# Nanobody mutations against a bacterial Rieske domain-containing protein

The target was a Rieske domain-containing protein from bacteria: MSVDVGALDDFVVGEPRQLHVADKVLVGVRIDDEVFVLDDRCSHEEFPLSEGTVDLYSCEIECARHGAMFRLRDGEPMSLPATKPVGYYEVAIRDGRVEVFVP

The starting nanobody, numbered sequentially along its chain: QVKLQESGGGLVQPGGSLRLSCASSVPLSSFNGVGWYRQAPGKQRELVAGISLGGRTTYADSVKGRFTISRDDAKNTVFLQMNSLTTEDTAVYYCNAYKIVWKKTSDYWGQGTQVTVSS

Here is the predicted structure of the unmutated complex.
Amino acid sequence: MSVDVGALDDFVVGEPRQLHVADKVLVGVRIDDEVFVLDDRCSHEEFPLSEGTVDLYSCEIECARHGAMFRLRDGEPMSLPATKPVGYYEVAIRDGRVEVFVP
Amino acid sequence: QVKLQESGGGLVQPGGSLRLSCASSVPLSSFNGVGWYRQAPGKQRELVAGISLGGRTTYADSVKGRFTISRDDAKNTVFLQMNSLTTEDTAVYYCNAYKIVWKKTSDYWGQGTQVTVSS
Repeated sequence: MSVDVGALDDFVVGEPRQLHVADKVLVGVRIDDEVFVLDDRCSHEEFPLSEGTVDLYSCEIECARHGAMFRLRDGEPMSLPATKPVGYYEVAIRDGRVEVFVP
Repeated sequence: QVKLQESGGGLVQPGGSLRLSCASSVPLSSFNGVGWYRQAPGKQRELVAGISLGGRTTYADSVKGRFTISRDDAKNTVFLQMNSLTTEDTAVYYCNAYKIVWKKTSDYWGQGTQVTVSS
């Protein structure tokens, strides 16, 4: 099932955007012409990832609370203190629109 | 107005070394990241190395162990030390910097410097 979450042009490269999709709170991050979508909850402290900082070179997002890094493409933890991944979601971009696939 | 100027490119034999420099017209601390990309003829531009705010470095797999990125904030200069060069490293190398400021991402590029690895 897919949900339209906005125009690609409305996503600022490198600026996390909180998304409300069905009953989920997610974070979307644009890099170039791709958008990555994760749960908006750091697995370490359940702090919103949408308040964190994106590293455009490594394609990772940093949780603002303790600095844990997560890989945007699949939610894998890339630094301590996080040891568990966050959920990630498939994305399609069609006709300039961003669609998120949720189970 | 942000300006980035590369230098240090040239012709080098396989196995040789080069050091690229990128001078910034503004303090490096004003950027969220500074780094180097390269583009070989007929290929897409690719990240080579970057230093993000806080000092964390990122390297392309193809250059790890051979290239080292560094910065000198007092001189507003970013460096790329390139060792053990091969012909696959032949490309135009571009200095890059980016800022992410309230609802705007700014991306800055130098004009490029040619690196040619050839016997």

All structures and binding effects here were predicted by computation, with no experimental measurements behind them.

## CDR2 and the target's D55

Round 1 tried S52R in CDR2, and predicted binding was weaker. The serine had hydrogen-bonded to target D55, and arginine replaced that bond with a salt bridge and close packing. Opposite charges looked well matched, but binder R56 lost contact with target M69, and binder I100 with target G14. Accommodating the longer side chain may have cost more than the charge pair returned.

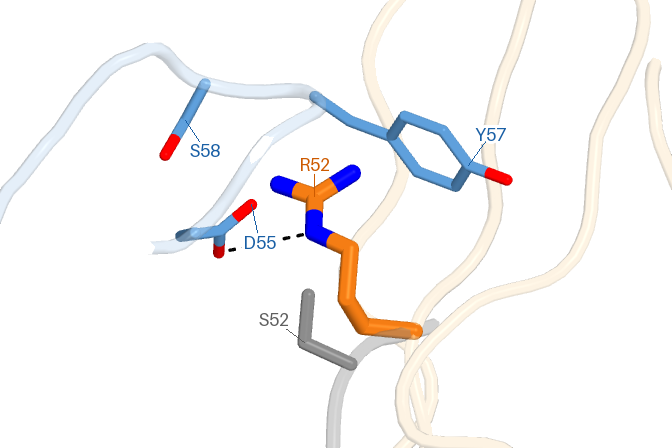
S52R near target D55, Y57 and S58, with the old side chain in gray, the new one in orange and target residues in blue. Each close-up shows one of several predicted models, with close polar atoms joined by dashes; the text counts only contacts that most of the models share.

Round 2 changed the next CDR2 residue with L53N, which reduced predicted binding. The leucine had no consistent target contact, and the variant could not be placed with confidence, so contacts did not explain the result. The starting design remained the current lead.

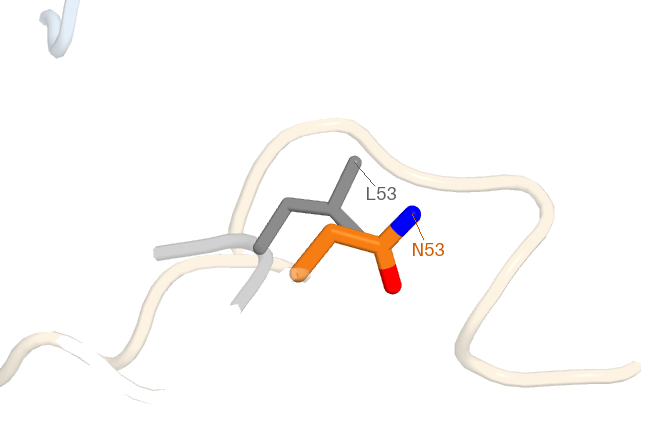
L53N, with no target residue close enough to draw.

## Around the target's Y57 and V13

In round 3, G33P in CDR1 joined N96I and T105Y in CDR3, and the calculation strongly disfavored the set. G33 had grazed target Y57, N96 had hydrogen-bonded to it, and T105 had rested against target V13 while bonding to its backbone. No reliable pose emerged. Proline restricts the backbone, isoleucine has no polar group and tyrosine is much larger than threonine, so any of them could have been responsible.

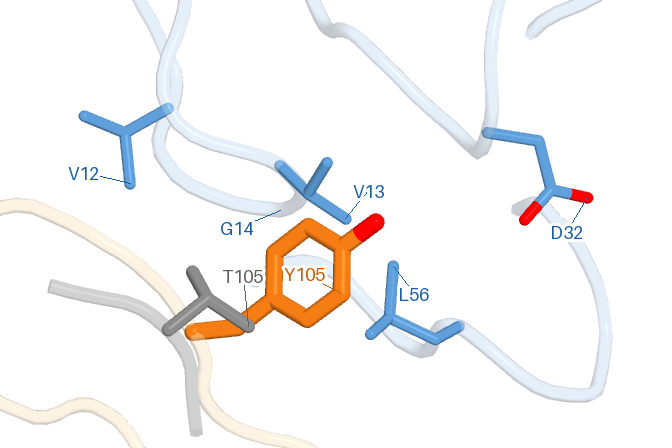
T105Y laid onto the current lead's pose, near target V13, G14 and L56.

Round 4 combined G33L and G35H in CDR1 with T105I, and predicted binding was much weaker, with the pose uncertain. G35 had hydrogen-bonded through its backbone to target Y57. Adding side chains to both glycines may have crowded that ring, while isoleucine removed the hydroxyl that position 105 could offer the target backbone.

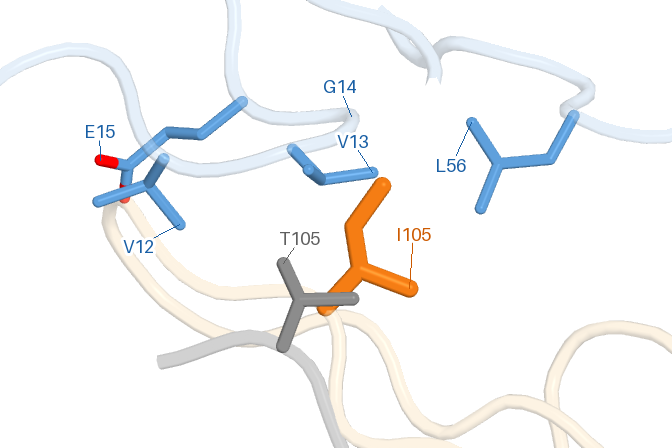
T105I superimposed on the current lead's pose, beside target V13, G14 and E15.

Round 5 made the CDR2 mutation T58R, computed to be highly unfavorable. The binder's threonine had nestled against target Y57 and S58, and the variant had no dependable placement. A long, charged side chain probably fitted poorly where a compact one had sat.

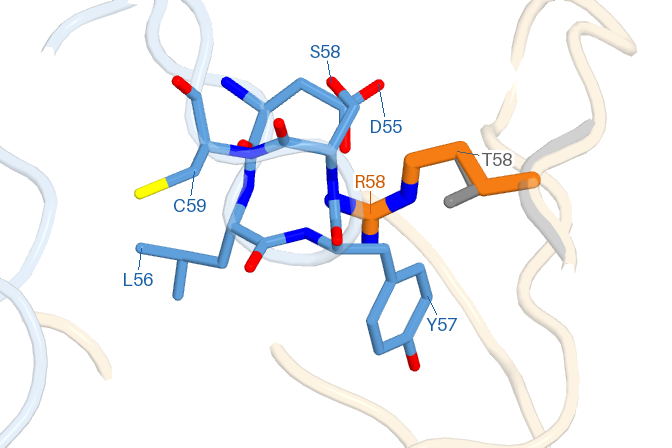
T58R overlaid on the current lead's pose, near target D55, Y57 and S58.

With S52L, N96F and the CDR3 mutation K104Y in round 6, predicted binding fell sharply. S52 and N96 had hydrogen-bonded to target D55 and Y57 respectively, whereas K104 had only brushed target V12. The new arrangement was unresolved, but neither leucine nor phenylalanine could supply those side-chain bonds, a plausible cost.

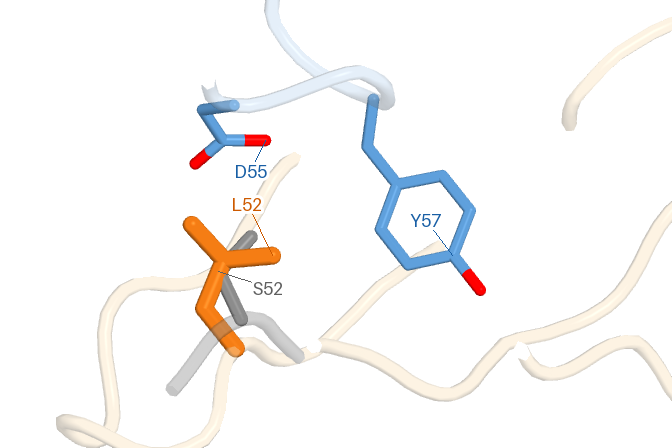
S52L placed on the current lead's pose, beside target D55 and Y57.

Round 7 brought together S52P, N96D and Y98F, and was heavily disfavored by the calculation. Y98, in CDR3, had lain against target L56 and Y57 and hydrogen-bonded to the L56 backbone. Phenylalanine kept the ring without the hydroxyl, proline removed the serine's hydroxyl, and aspartate put a charge where a neutral amide had met Y57. With no trustworthy pose, these effects could not be separated.

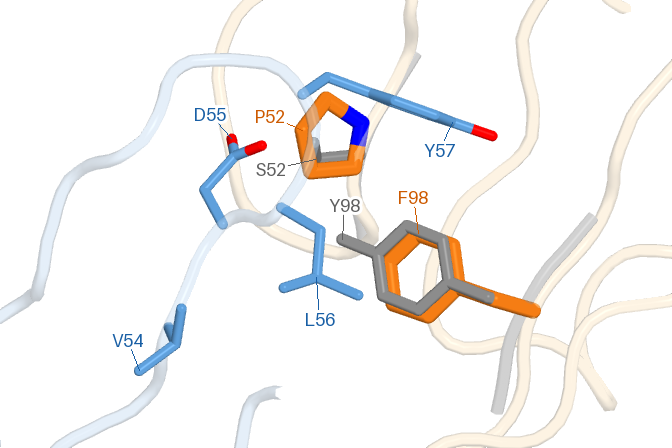
Y98F and S52P laid onto the current lead's pose, near target D55, L56 and Y57.

G33A, G35V and the CDR2 mutation G50A made up round 8, which gave far weaker predicted binding. All three glycines had been close to target Y57, G35 through its backbone bond and the others only lightly. The variant's placement was unclear. Even modest side chains may have taken space the ring needed, or altered the backbone around it.

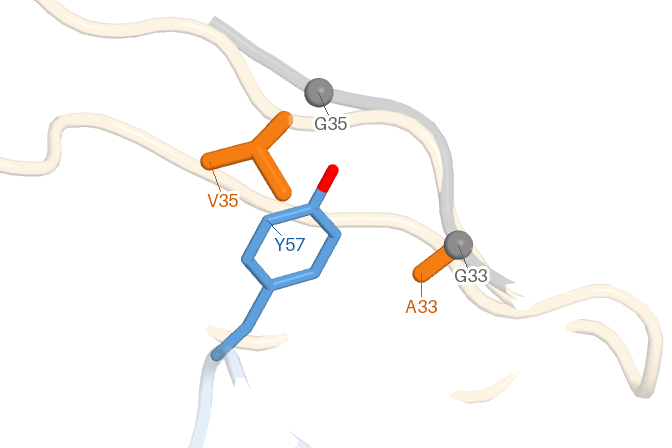
G35V and G33A overlaid on the current lead's pose, next to target Y57.

Round 9 tested V34M in CDR1 with T58S and T105I, and predicted binding was greatly reduced, again without a settled pose. V34 had made a backbone hydrogen bond to target Y57. Methionine could in principle keep that bond, but serine offered less packing surface at 58 and isoleucine lacked a hydroxyl at 105. The starting design was still the current lead.

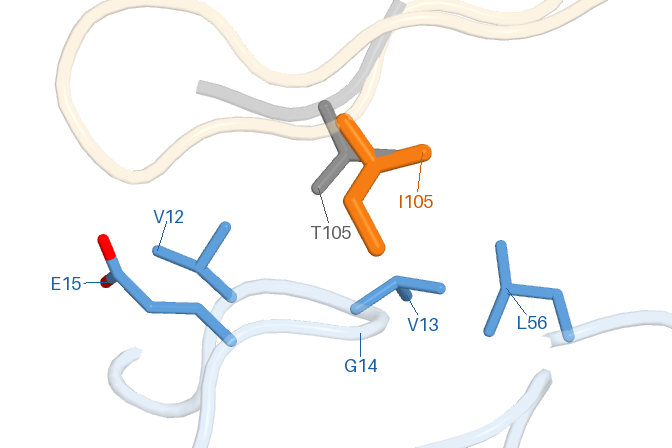
T105I on the current lead's pose, near target V13, G14 and E15.

## CDR3 and the target's L56

Round 10 introduced D107Q in CDR3, and predicted binding was stronger. The aspartate had made no lasting target contact, while glutamine settled against target L56. A longer, neutral side chain plausibly suited that leucine, and shedding a negative charge may have helped against an acidic surface.

The change also reached other positions. Binder N96 gained a backbone hydrogen bond to target Y57, K103 a salt bridge to target E51, and T105 a bond to the target's G14 backbone. Packing was lost between binder R56 and target M69, binder T58 and target S58, and binder I100 and target G14. The D107Q variant became the current lead.

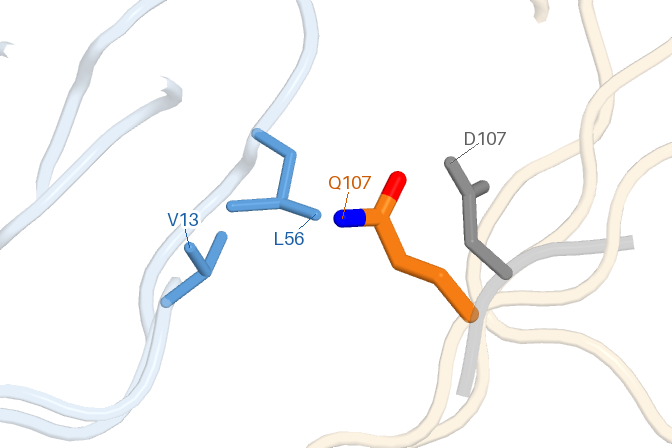
D107Q beside target V13 and L56.

Round 11 added K99A in CDR3, which was computed to be very unfavorable. Neither lysine nor alanine engaged the target consistently. Binder T58 regained contact with target S58, but hydrogen bonds disappeared from binder V34 to target Y57, S52 to target D55, and T105 to target G14. The lysine may have supported the binding conformation or contributed useful positive charge from a distance.

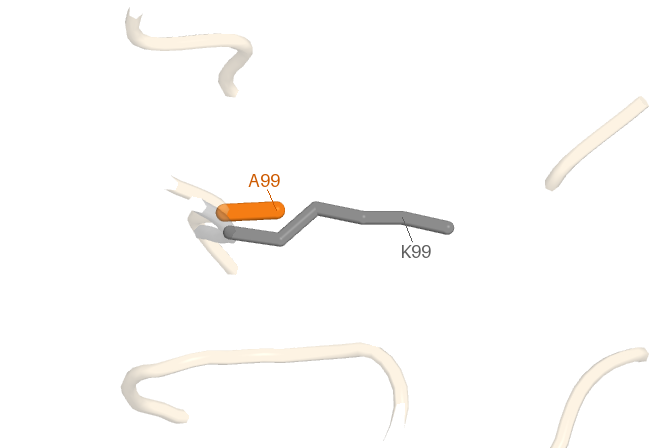
K99A, with no target residue near enough to show.

## CDR2 and CDR3 around the target's D55 to Y57

In round 12, S52R and G54D in CDR2 were combined with I100T in CDR3, and predicted binding improved. R52 traded the serine's hydrogen bond for a salt bridge to target D55 and lay against both D55 and Y57. Binder position 54 had no stable target contact before or after, and T100 gave up the isoleucine's faint contact with target T53 and V54. Binder G33 gained a backbone bond to target Y57, while binder R56 lost a salt bridge to target E60.

S52R alone had been disfavored in round 1, where it did not pack against Y57. Its two companions or the Q107 background may have changed its fit, so no single mutation could take the credit. All three were carried forward in the current lead.

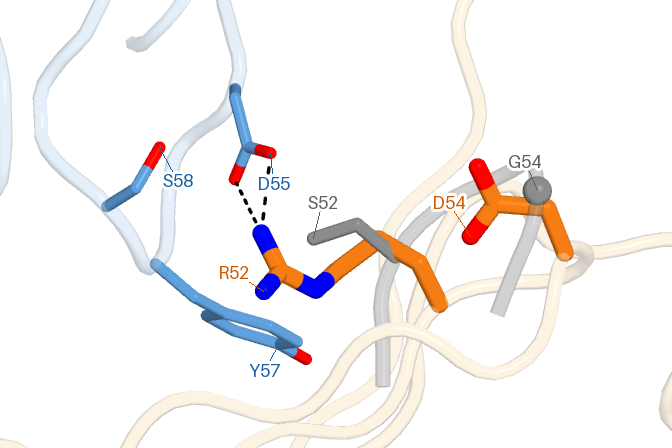
S52R and G54D near target D55, Y57 and S58.

Round 13 tried G50F, T58V and Q107Y, for which predicted binding was far weaker. G50 had skimmed target Y57, T58 had pressed against it, and Q107 had contacted target L56. No credible pose was obtained. Valine is about the size of threonine, but either new aromatic ring could have overfilled its site.

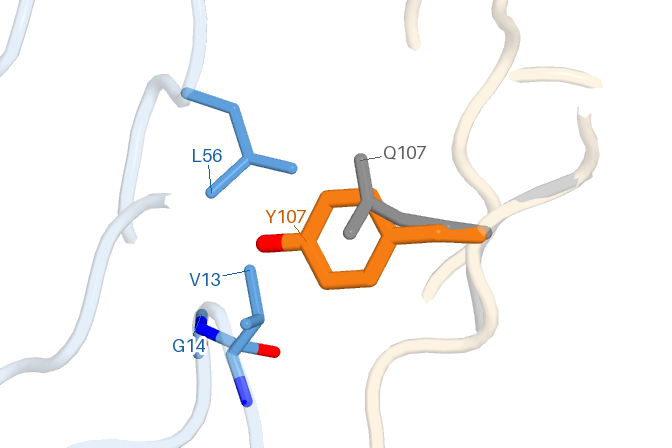
Q107Y laid onto the current lead's pose, near target V13, G14 and L56.

## Contacts with the target's 13–15 and 55–57 stretches

V34F, Y98W and T105S were tested in round 14, and the calculation strongly disfavored them as a group. Position 34 stayed at the fringe of target Y57. W98 spread across target D55, L56 and Y57 but lost the tyrosine's bond to the L56 backbone. S105 kept the packing against target G14 and a backbone bond to target E15, without the threonine's bond to G14. Binder G33 also lost its bond to Y57. Broader aromatic contact apparently did not make up for the missing hydrogen bonds.

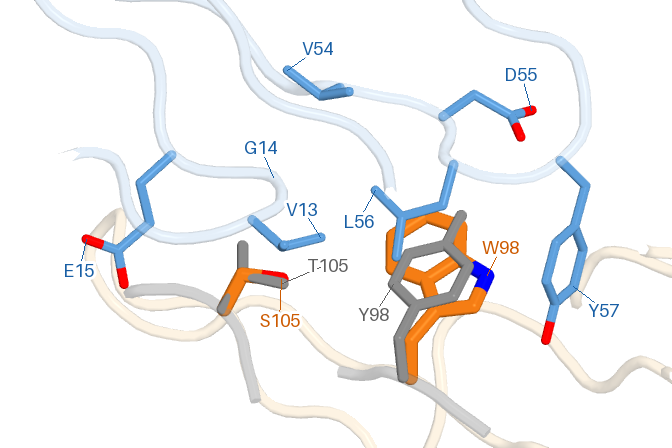
T105S and Y98W with target G14, E15, D55, L56 and Y57.

Round 15 tested Y98R alone, and predicted binding dropped steeply. The variant could not be positioned reliably. Arginine can donate hydrogen bonds, but it probably could not reproduce the tyrosine's combination of a ring against target L56 and Y57 and a hydroxyl placed for the L56 backbone.

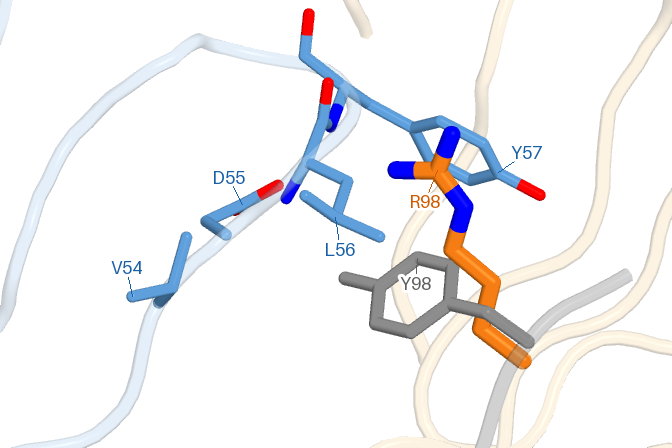
Y98R overlaid on the current lead's pose, near target D55, L56 and Y57.

Round 16 isolated T105S, leaving predicted binding essentially unchanged. Serine again kept the contact with target G14 and the backbone bond to target E15 while losing the hydrogen bond to G14. That bond therefore seemed dispensable, which pointed to V34F, Y98W or the combination as the problem in round 14. The current lead kept T105.

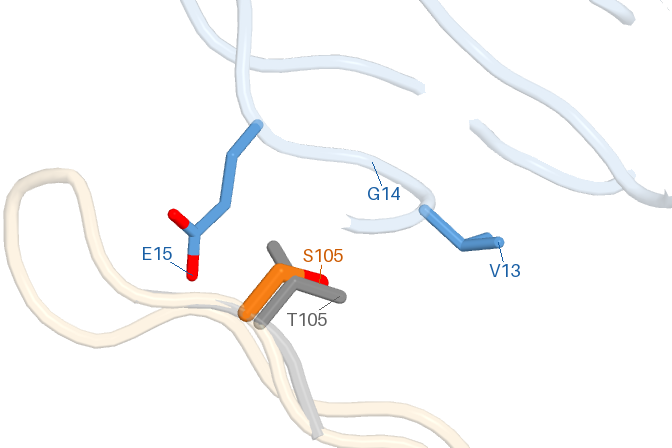
T105S beside target V13, G14 and E15.

Round 17 combined G33A, R52P and Q107L, and was computed to be strongly unfavorable. A33 touched target Y57 but lost the glycine's backbone bond to it. P52 gave up the arginine's salt bridge to target D55 and its packing, and L107 contacted target V13 instead of L56. Binder R56 recovered its salt bridge to target E60, which apparently did not offset these changes.

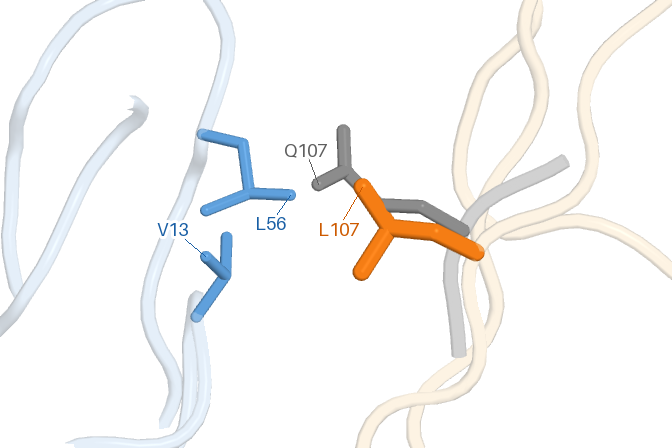
Q107L near target V13 and L56.

After G35E, R52H and the CDR2 mutation R56T in round 18, predicted binding was much reduced. Both binder arginines had formed salt bridges with target D55, and G35 had bonded to target Y57. The pose was uncertain, but mostly neutral histidine and threonine would be poor substitutes beside an aspartate, and glutamate added bulk and charge near the ring.

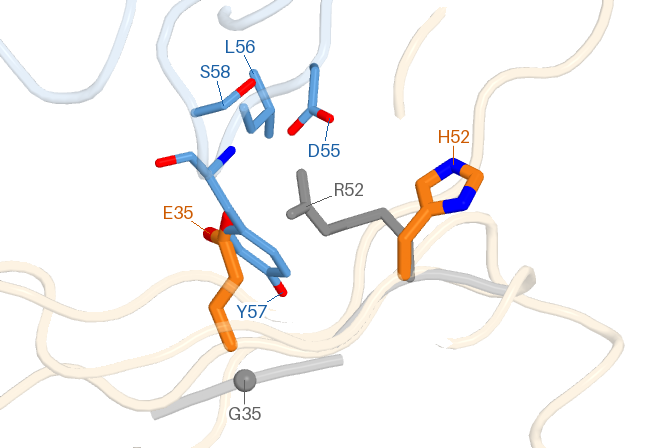
R52H and G35E laid onto the current lead's pose, near target D55, L56 and Y57.

Round 19 made the mutation K104R, and predicted binding stayed about the same. Lysine had only just reached target E15, whereas arginine formed a salt bridge with it. Exposed charge pairs often gain little over their interactions with water, which may explain the result. K104 was retained.

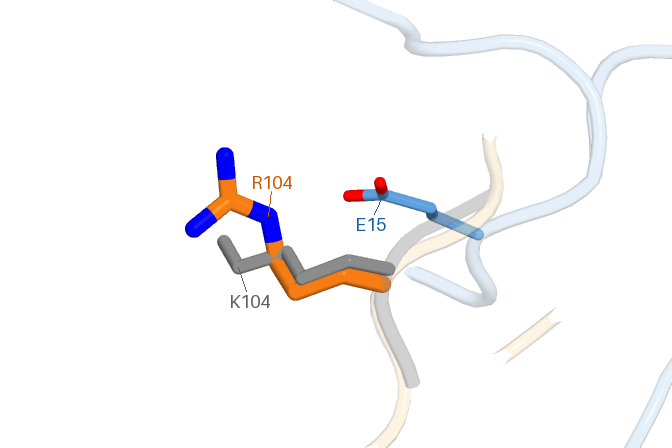
K104R next to target E15.

## What the predictions favor for this target

The best design was the one from round 12, carrying S52R, G54D, I100T and D107Q. Its predicted binding was much stronger than the starting design's, although the modelled interface was only moderately confident.

Its sequence: QVKLQESGGGLVQPGGSLRLSCASSVPLSSFNGVGWYRQAPGKQRELVAGIRLDGRTTYADSVKGRFTISRDDAKNTVFLQMNSLTTEDTAVYYCNAYKTVWKKTSQYWGQGTQVTVSS

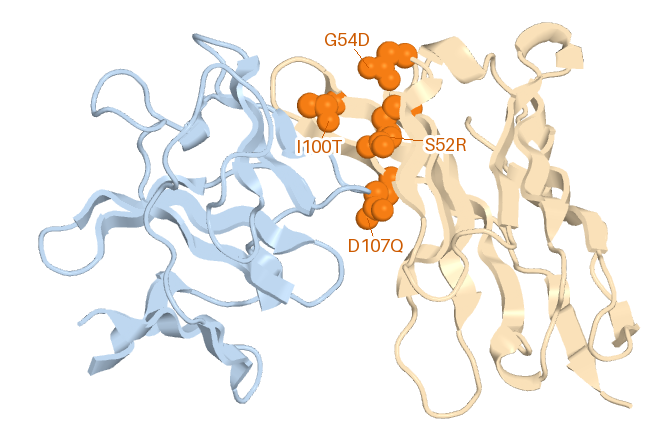
The whole final complex, with the target in pale blue, the binder in pale orange and side chains that differ from the start as orange spheres.

The predictions favored a binder built around target Y57. Binder G33 and G35 offered backbone hydrogen bonds, N96 added polar contacts, and framework Y37 and L47 packed around the ring with R52, T58 and Y98. The calculations preferred tyrosine to arginine at 98 and compact threonine to arginine at 58. Variants that enlarged glycines 33, 35 or 50, or replaced N96, were all disfavored, though always alongside other mutations.

Around that core, the favored design met the target's acids with positive side chains: R52 and R56 at D55, and K103 at E51. The preference for R52 came only in combination. Neutral glutamine was favored over aspartate at 107 beside target L56, and either threonine or serine suited 105 against target G14 and E15.

The predictions argued against crowding Y57, stripping polar groups from its neighbors, and assuming that residues without direct contacts, such as binder L53 and K99, were free to change. A new salt bridge alone was no guarantee of stronger predicted binding.